# Side-chain requirements for a minibinder against a bacterial DUF3237 protein

The site on this bacterial DUF3237 domain-containing protein poses a mixed chemical problem. Its strands and loops place aliphatic side chains beside charged ones, and glycines leave stretches of backbone exposed. A binder must cover the nonpolar surface while accommodating polar groups that would otherwise face water.

Target sequence: MKEVLTIRVAITDCLEVKGKSECARMILFDGTCDCEYFKGKVLPGGVDTQKDLAGKETMLSARYILEGQDSEGQNCRIFIENNGQVDKNGQISAIPHIITDSNALSFLENAELKSTVEGIEGGVLVHIFLMS

Starting minibinder, 78 residues: DLEEEIEELERELNPEEERQASALMKFYRIIFRNAARNAGGGSDDEDAEEEYRRKMREYYLEFLKRIIERRRERERRQ

Backbone model:
Amino acid sequence: MKEVLTIRVAITDCLEVKGKSECARMILFDGTCDCEYFKGKVLPGGVDTQKDLAGKETMLSARYILEGQDSEGQNCRIFIENNGQVDKNGQISAIPHIITDSNALSFLENAELKSTVEGIEGGVLVHIFLMS
Amino acid sequence: DLEEEIEELERELNPEEERQASALMKFYRIIFRNAARNAGGGSDDEDAEEEYRRKMREYYLEFLKRIIERRRERERRQ
Repeated sequence: MKEVLTIRVAITDCLEVKGKSECARMILFDGTCDCEYFKGKVLPGGVDTQKDLAGKETMLSARYILEGQDSEGQNCRIFIENNGQVDKNGQISAIPHIITDSNALSFLENAELKSTVEGIEGGVLVHIFLMS
Repeated sequence: DLEEEIEELERELNPEEERQASALMKFYRIIFRNAARNAGGGSDDEDAEEEYRRKMREYYLEFLKRIIERRRERERRQ
């Protein structure tokens, strides 16, 4: 297990609709990534779509594109879709799916990945691990 | 008092900053407080609430201080 991406996420807005039996939220964010494999920023449109059912379970689906440079200095983009849930201890565990136009980062496509989320000032750190 | 410190800083926010702070507060409640409340009951709830308040001081209160300081710094440079 190796951490391959660490994304610093800054929360910028929350759009919410409360229905009779469920609630939906769109958490808007920007962010940065500065790690061994990639350095860049979240492009406009980063969003985490969340749903609650009767207040018992929160499901999360974040979608965003990073733009920056891979480890070989080539300009590239990374699309990340990260689906998960909040467990009983308030921890988020998720399974990310990655698409990229970088040759150096192509090993992340169709890889077995896992993600955790750590609270920080102003937002979260998203940790993405290659499980092999 | 955590609530009083938060209220004092929140009064200094402009409308855009208030929107960002409100979104962040809702997000922290989801990941730190609501999940803990759903998992537990009884005396363990007091420990979870104390941990939530510690995280709010560490993450949210510090965020409020920082965005106000950054705005004031920009205003000094103009």

All structures and binding changes described here are computational predictions, not experimental observations.

The starting binder meets the site with two helices. Helix 2 lays Leu24 and Phe27 against target Ile11, while helix 3 brings Tyr59, Phe63 and Arg66 to the region around target Glu121. Each mutant is made from, and compared with, the best design so far.

## 1. K26M

K26M is predicted to impair binding severely. In helix 2, binder Lys26 packs against target Cys14, whereas the methionine mutant cannot be placed on the target with confidence. Methionine offers similar length without the charge, suggesting that nonpolar packing alone is insufficient here.

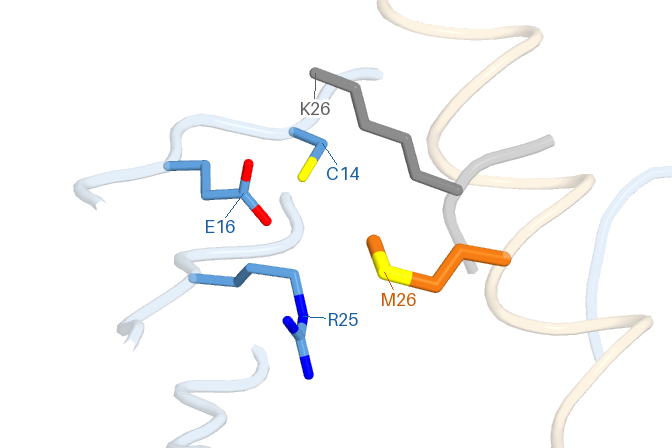
K26M near target Cys14, Glu16 and Arg25, with the old side chain gray, the new one orange and target residues blue. Dashes in these pictures mark polar contacts in a single prediction; a bond that most other predictions lack is treated as absent in the text.

## 2. R66Y

R66Y comes out far behind in the prediction. Binder Arg66, in helix 3, forms a salt bridge with target Glu121, despite lying near the like-charged target Arg8. Tyrosine finds no lasting contact, and the binder shifts, pulling its Lys26 off target Cys14. The rigid ring may fit poorly here; lost charge need not be the cause.

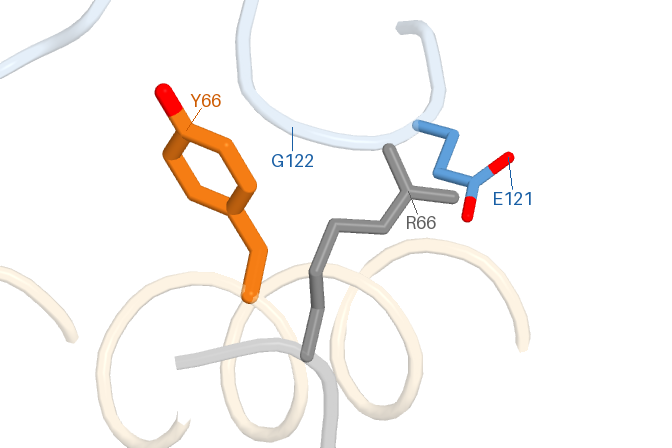
R66Y with target Glu121 and Gly122.

## 3. Q20N

Q20N is predicted to weaken binding greatly. Binder Gln20, in helix 2, hydrogen-bonds to the backbone of target Ile11 and packs on Thr12. With asparagine, no reliable pose emerges. The same amide, one methylene closer to the helix, may fall short of the strand.

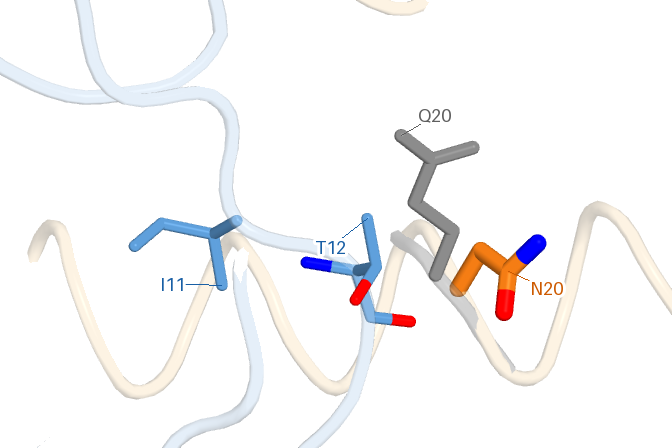
Q20N, laid onto the earlier design's pose, with target Ile11 and Thr12.

## 4. A35E

A35E comes out far ahead in the prediction. Binder Ala35, in helix 2, only grazes the target around Val86 and Lys88. In a shifted pose, glutamate hydrogen-bonds to the backbone of target Gly119 and packs against Glu118, despite their shared charge. Reaching that backbone plausibly helps, although the helix also resettles, with binder Gln20 now bonding to target Asp13 and binder Leu24 moving onto target Cys14. This mutant becomes the best design so far.

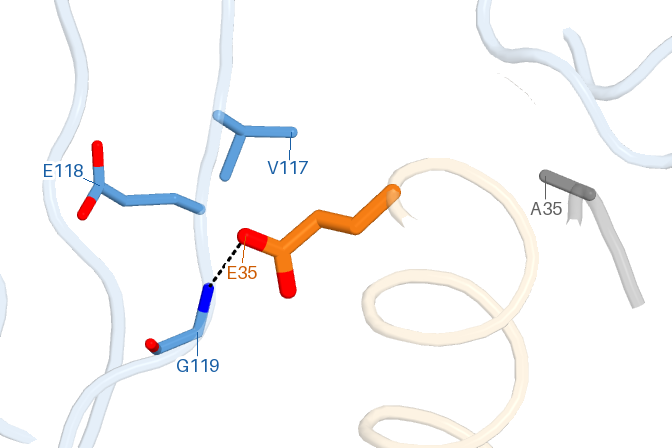
A35E, with the old binder laid onto the new pose, beside target Val117, Glu118 and Gly119.

## 5. Y28W+F32Y+E35Y

For Y28W+F32Y+E35Y, the predicted effect is strongly deleterious, and no dependable complex is found. Previously, binder Tyr28 hydrogen-bonds to the backbone of target Ile120, Gly122 and Gly123, while binder Phe32 and Glu35 engage target Gly119. Enlarging all three helix 2 residues may crowd this stretch, but their effects cannot be separated.

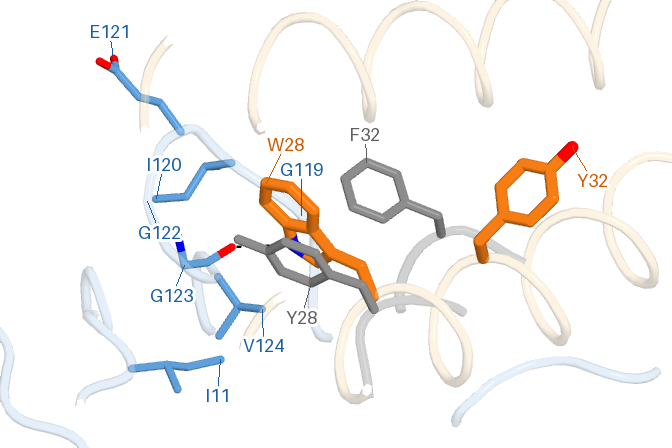
Y28W and F32Y with the target segment from Gly119 to Val124.

## 6. F63Y

F63Y is predicted to impair binding substantially. Binder Phe63, in helix 3, has no persistent contact in the current pose, whereas tyrosine packs on target Glu121 and Gly122. The binder shifts, and its Gln20 and Leu24 leave target Asp13 and Cys14. The added local packing does not explain the decline.

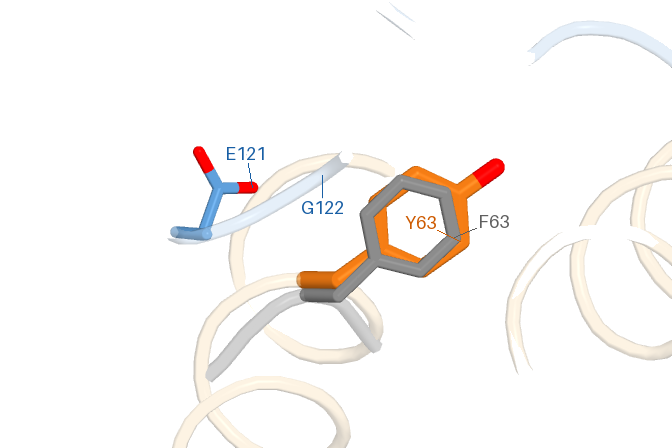
F63Y, with the old binder laid onto the new pose, beside target Glu121 and Gly122.

## 7. Y59H

Y59H falls far behind in the prediction. Binder Tyr59, in helix 3, lies across target Gly119, Ile120 and Glu121. Histidine gains a hydrogen bond to the Gly119 backbone but retains packing only on Ile120. Broad coverage by the larger ring may be worth more than that bond.

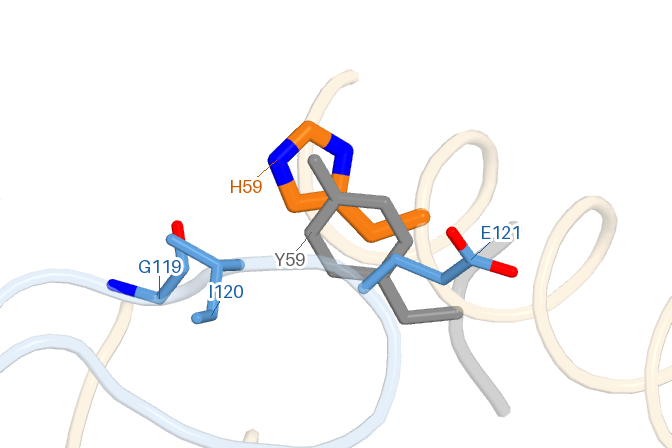
Y59H with target Gly119, Ile120 and Glu121.

## 8. N34W

N34W is predicted to weaken binding markedly. Binder Asn34, in helix 2, packs on target Ile92 and hydrogen-bonds to its backbone. Tryptophan spreads over target Leu60, Gly84 and Ile92, but the bond disappears and the pose changes. The extra nonpolar surface apparently fails to compensate.

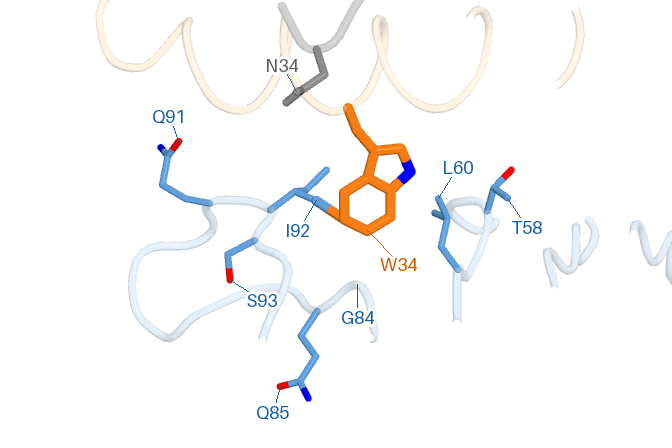
N34W with target Leu60, Gly84 and Ile92.

## 9. E35R+N38L+R66Y

The combination E35R+N38L+R66Y is predicted to be highly deleterious. Binder Glu35 loses its hydrogen bond to target Gly119, binder Asn38 its bond to target Gln91, and binder Arg66 its salt bridge with target Glu121. None of the new side chains holds a stable contact in the shifted pose. Arginine might seem suited to target Glu118, yet no ion pair forms.

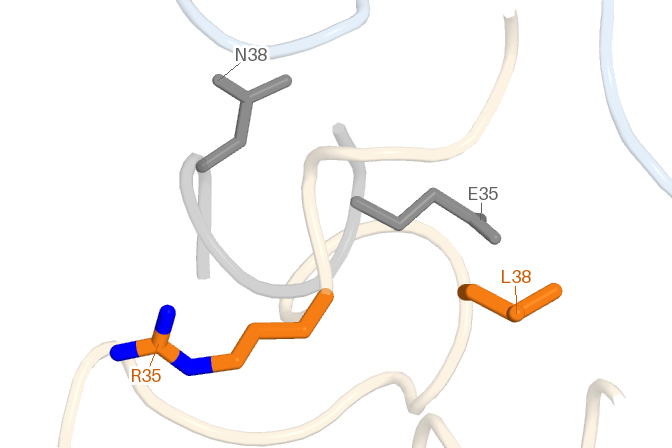
E35R and N38L, with the old binder laid onto the new pose and no target residue close enough to be drawn.

## 10. L24V

With L24V, binding is predicted to weaken sharply. Binder Leu24 packs on target Cys14, while valine sits against target Ile11 and Gly122 in an altered pose. Binder Lys26 also loses its packing on target Glu16. Valine is shorter and, being β-branched, less suited to a helix; either property could contribute.

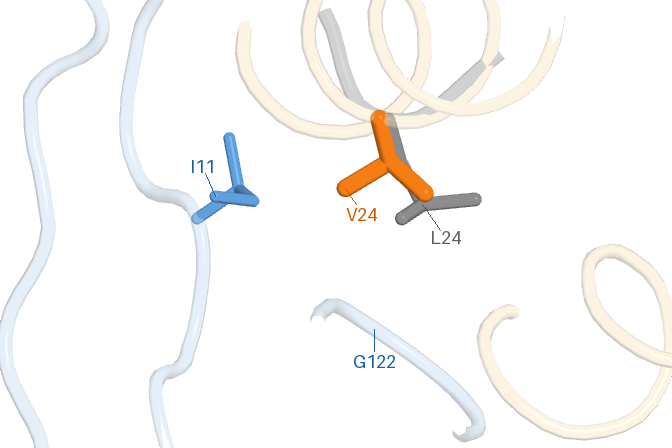
L24V, with the old binder laid onto the new pose, beside target Ile11 and Gly122.

## 11. K26R+I31F+F63Y

K26R+I31F+F63Y is predicted to improve binding. Binder Lys26 pairs with target Glu16 but lies near the positive target Arg25; arginine instead forms a salt bridge with target Asp13 and hydrogen-bonds to the Cys14 backbone. Binder Phe31 keeps the isoleucine's packing on target Val117, Glu118 and Val124 and adds Gly119. Binder Tyr63 reaches target Glu121 and Gly122, which phenylalanine did not steadily touch.

The pose shifts, returning binder Leu24 to target Ile11 and Gly122. Since F63Y alone fared badly, the gain presumably depends on one or both of its companions, but neither is isolated. All three replacements join A35E in the best design so far.

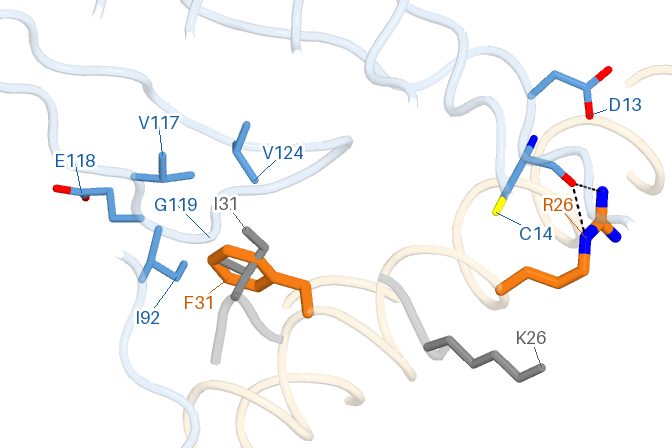
I31F and K26R with target Asp13, Cys14, Val117, Glu118, Gly119 and Val124.

## 12. Y28F+N34L+N38A

Y28F+N34L+N38A is predicted to impair binding heavily. Without its hydroxyl, binder residue 28 exchanges hydrogen bonds to the backbone of target Ile120 and Gly122 for packing on Gly123. Binder Leu34 touches target Val86, as asparagine did. Binder Ala38 only brushes target Gly90 and Gln91, and its backbone no longer bonds to target Asn89. Lost hydrogen bonding is a plausible cause, though no single replacement can be blamed.

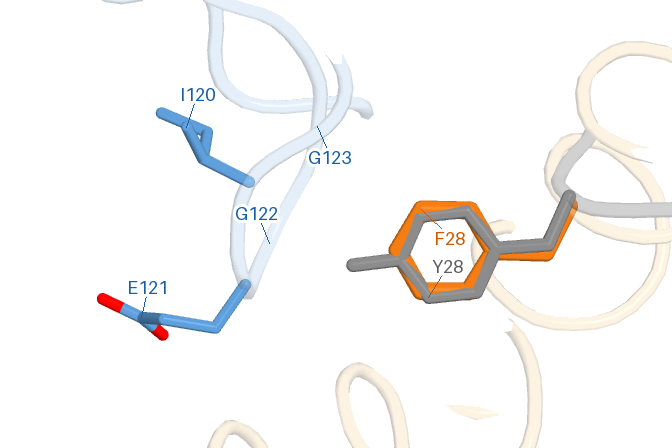
Y28F with target Ile120, Glu121, Gly122 and Gly123.

## 13. L24I+R26K+Y63E

L24I+R26K+Y63E comes out far behind in the prediction, with no trustworthy binding geometry. The replacements put a β-branched residue where binder Leu24 meets target Ile11, remove the arginine spanning target Asp13 and Cys14, and substitute an acid for the ring against target Glu121. Charge repulsion there is one possible contributor.

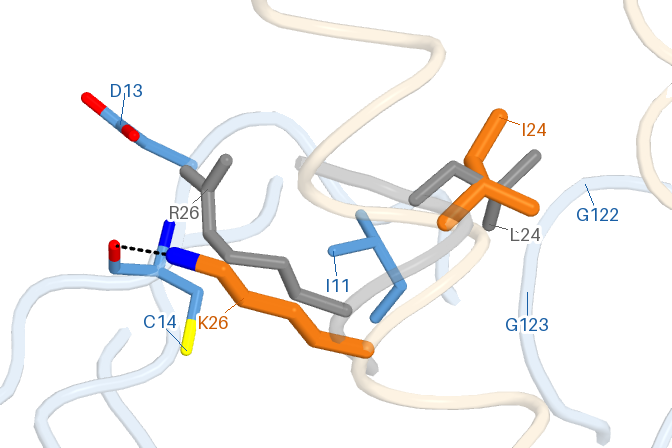
L24I and R26K with target Ile11, Asp13, Cys14 and Gly122.

## 14. L24M+F27L+E62P

A large predicted weakening of binding accompanies L24M+F27L+E62P. Binder Met24 preserves the leucine's contacts, but binder Leu27 reaches only target Ile11 and Ile27, missing the Val124 that phenylalanine also covers. Proline at binder position 62 gives up packing on target Glu121 and may distort helix 3. The pose moves, and binder Arg26 trades target Asp13 for Glu16.

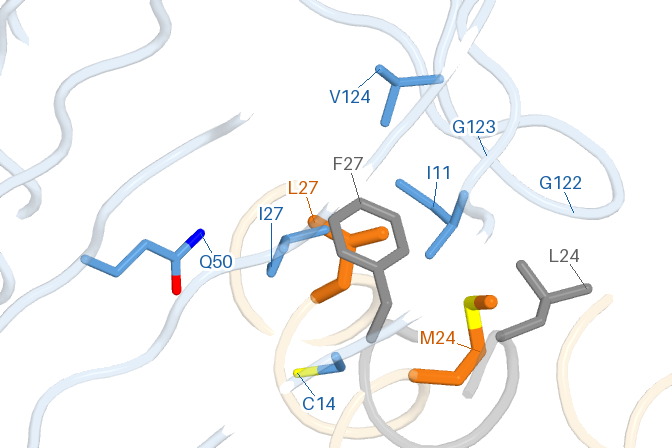
F27L and L24M with target Ile11, Ile27, Gly122 and Val124.

## 15. F32Y+E35D+R66E

F32Y+E35D+R66E is predicted to be severely deleterious, and its placement is uncertain. Binder Phe32 and Glu35 now only skim target Gly119 and Val117, respectively, whereas binder Arg66 pairs with target Glu121. Repulsion from the new Glu66 is a reasonable suspect, although the other replacements are not excluded.

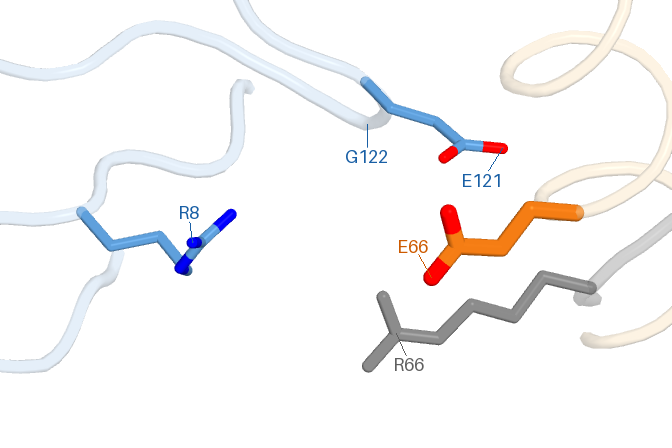
R66E with target Arg8, Glu121 and Gly122.

## 16. A23G

A23G is predicted to weaken binding. Binder Ala23, in helix 2, packs on target Asp13, while glycine makes only glancing contact with target Ile11, Cys14 and Ile27. The binder shifts, and its Arg26 loses hold of target Asp13 and Cys14. The methyl group may both seat and stiffen the helix.

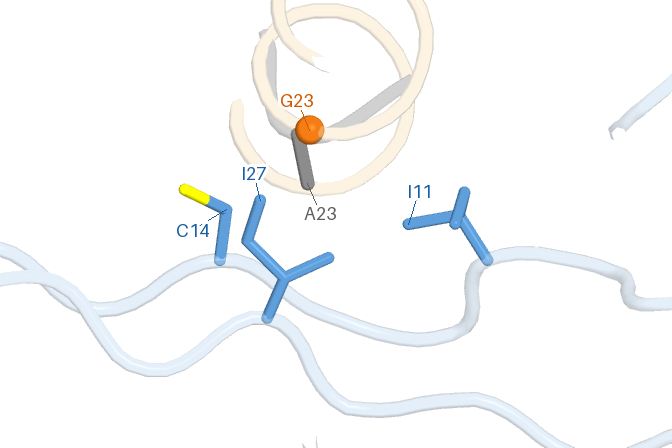
A23G, with the old binder laid onto the new pose, beside target Ile11, Cys14 and Ile27.

## 17. L24V

In this newer background, L24V comes out far behind in the prediction. Binder Leu24 spans target Ile11 and Gly122, but valine touches only Gly122. Farther away, binder Asn38 and Tyr59 lose hydrogen bonds to the target backbone. Both valine mutants are consistent with a need for leucine's length or helical preference.

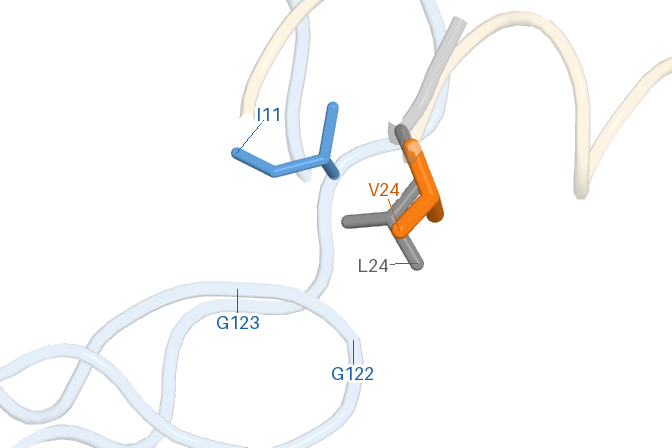
L24V with target Ile11, Gly122 and Gly123.

## 18. R66H

R66H is predicted to be neutral and is not carried forward. Histidine still packs on target Glu121, giving up both the arginine's salt bridge and its unfavorable proximity to target Arg8. These changes may roughly cancel. The earlier tyrosine made no stable contact, so staying against Glu121 may matter more than charge.

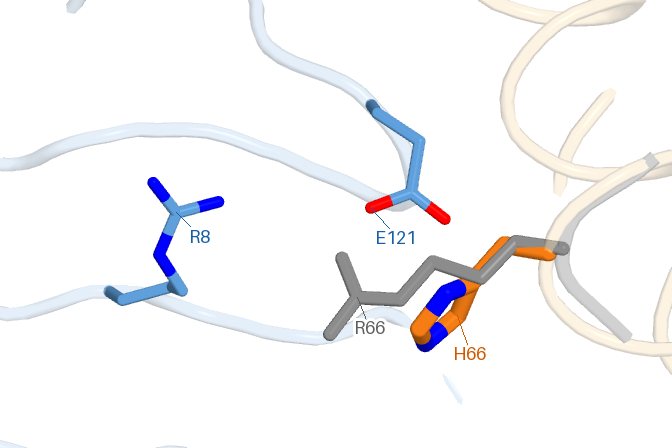
R66H with target Arg8 and Glu121.

## 19. R26Q+F27N+E35W

R26Q+F27N+E35W is predicted to impair binding drastically, leaving no credible pose. Glutamine cannot reproduce binder Arg26's salt bridge with target Asp13, and asparagine is small and polar for the aliphatic patch beneath binder Phe27. Tryptophan adds bulk where binder Glu35 scarcely meets target Val117. Any of these could contribute.

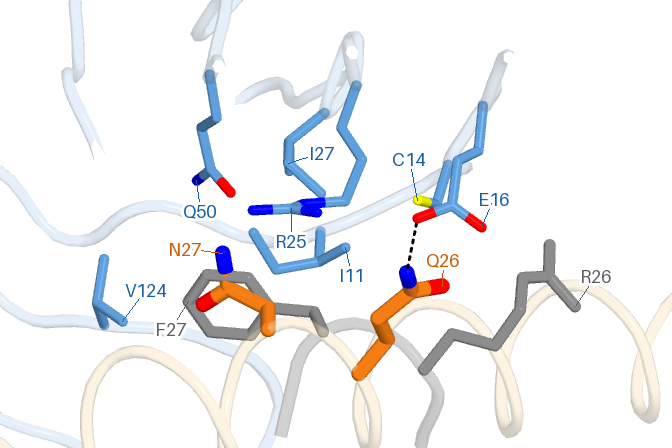
F27N and R26Q with target Ile11, Cys14, Arg25, Ile27 and Val124.

## What the target asks of a binder

The best design overall is K26R+I31F+A35E+F63Y. It comes out far ahead of the starting binder in the prediction, with a confidently modelled interface.

Final sequence: DLEEEIEELERELNPEEERQASALMRFYRIFFRNEARNAGGGSDDEDAEEEYRRKMREYYLEYLKRIIERRRERERRQ

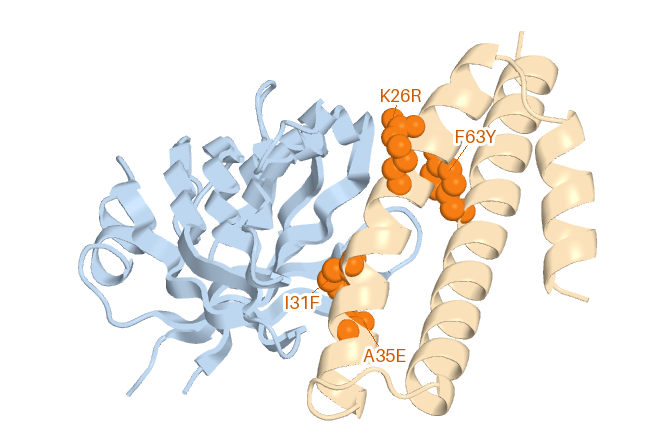
The final complex, with the target pale blue, the binder pale orange and the side chains that differ from the start as orange spheres.

The predictions favor a nonpolar core on binder helix 2: Leu24 against target Ile11 and Gly122, Phe27 over target Ile11, Ile27 and Val124, and Phe31 beside target Val117 and Val124. Around it, they favor polar groups that reach the target backbone. Binder Tyr28 bonds to target Ile120 and Gly122, binder Arg37 and Asn38 engage target Lys88 and Asn89, and binder Arg26 bonds to target Cys14 while pairing with Asp13. Support for Arg26, Phe27, Tyr28, Phe31 and Asn38 comes largely from combined replacements. Glutamate is favored over alanine at binder position 35, although its initial contacts fade in the final pose.

On helix 3, the predictions favor packing along target Gly119 to Gly122, with tyrosine at binder position 59 and arginine or histidine at 66. Tyr63 succeeds only alongside K26R and I31F.

They disfavor smaller side chains at binder positions 20, 23, 24 and 59, methionine at 26, tryptophan at 34 and tyrosine at 66. New acidic residues facing target Glu121 are also suspect. Additional contacts alone are a poor guide, since a replacement that gains packing locally can move the rest of the binder.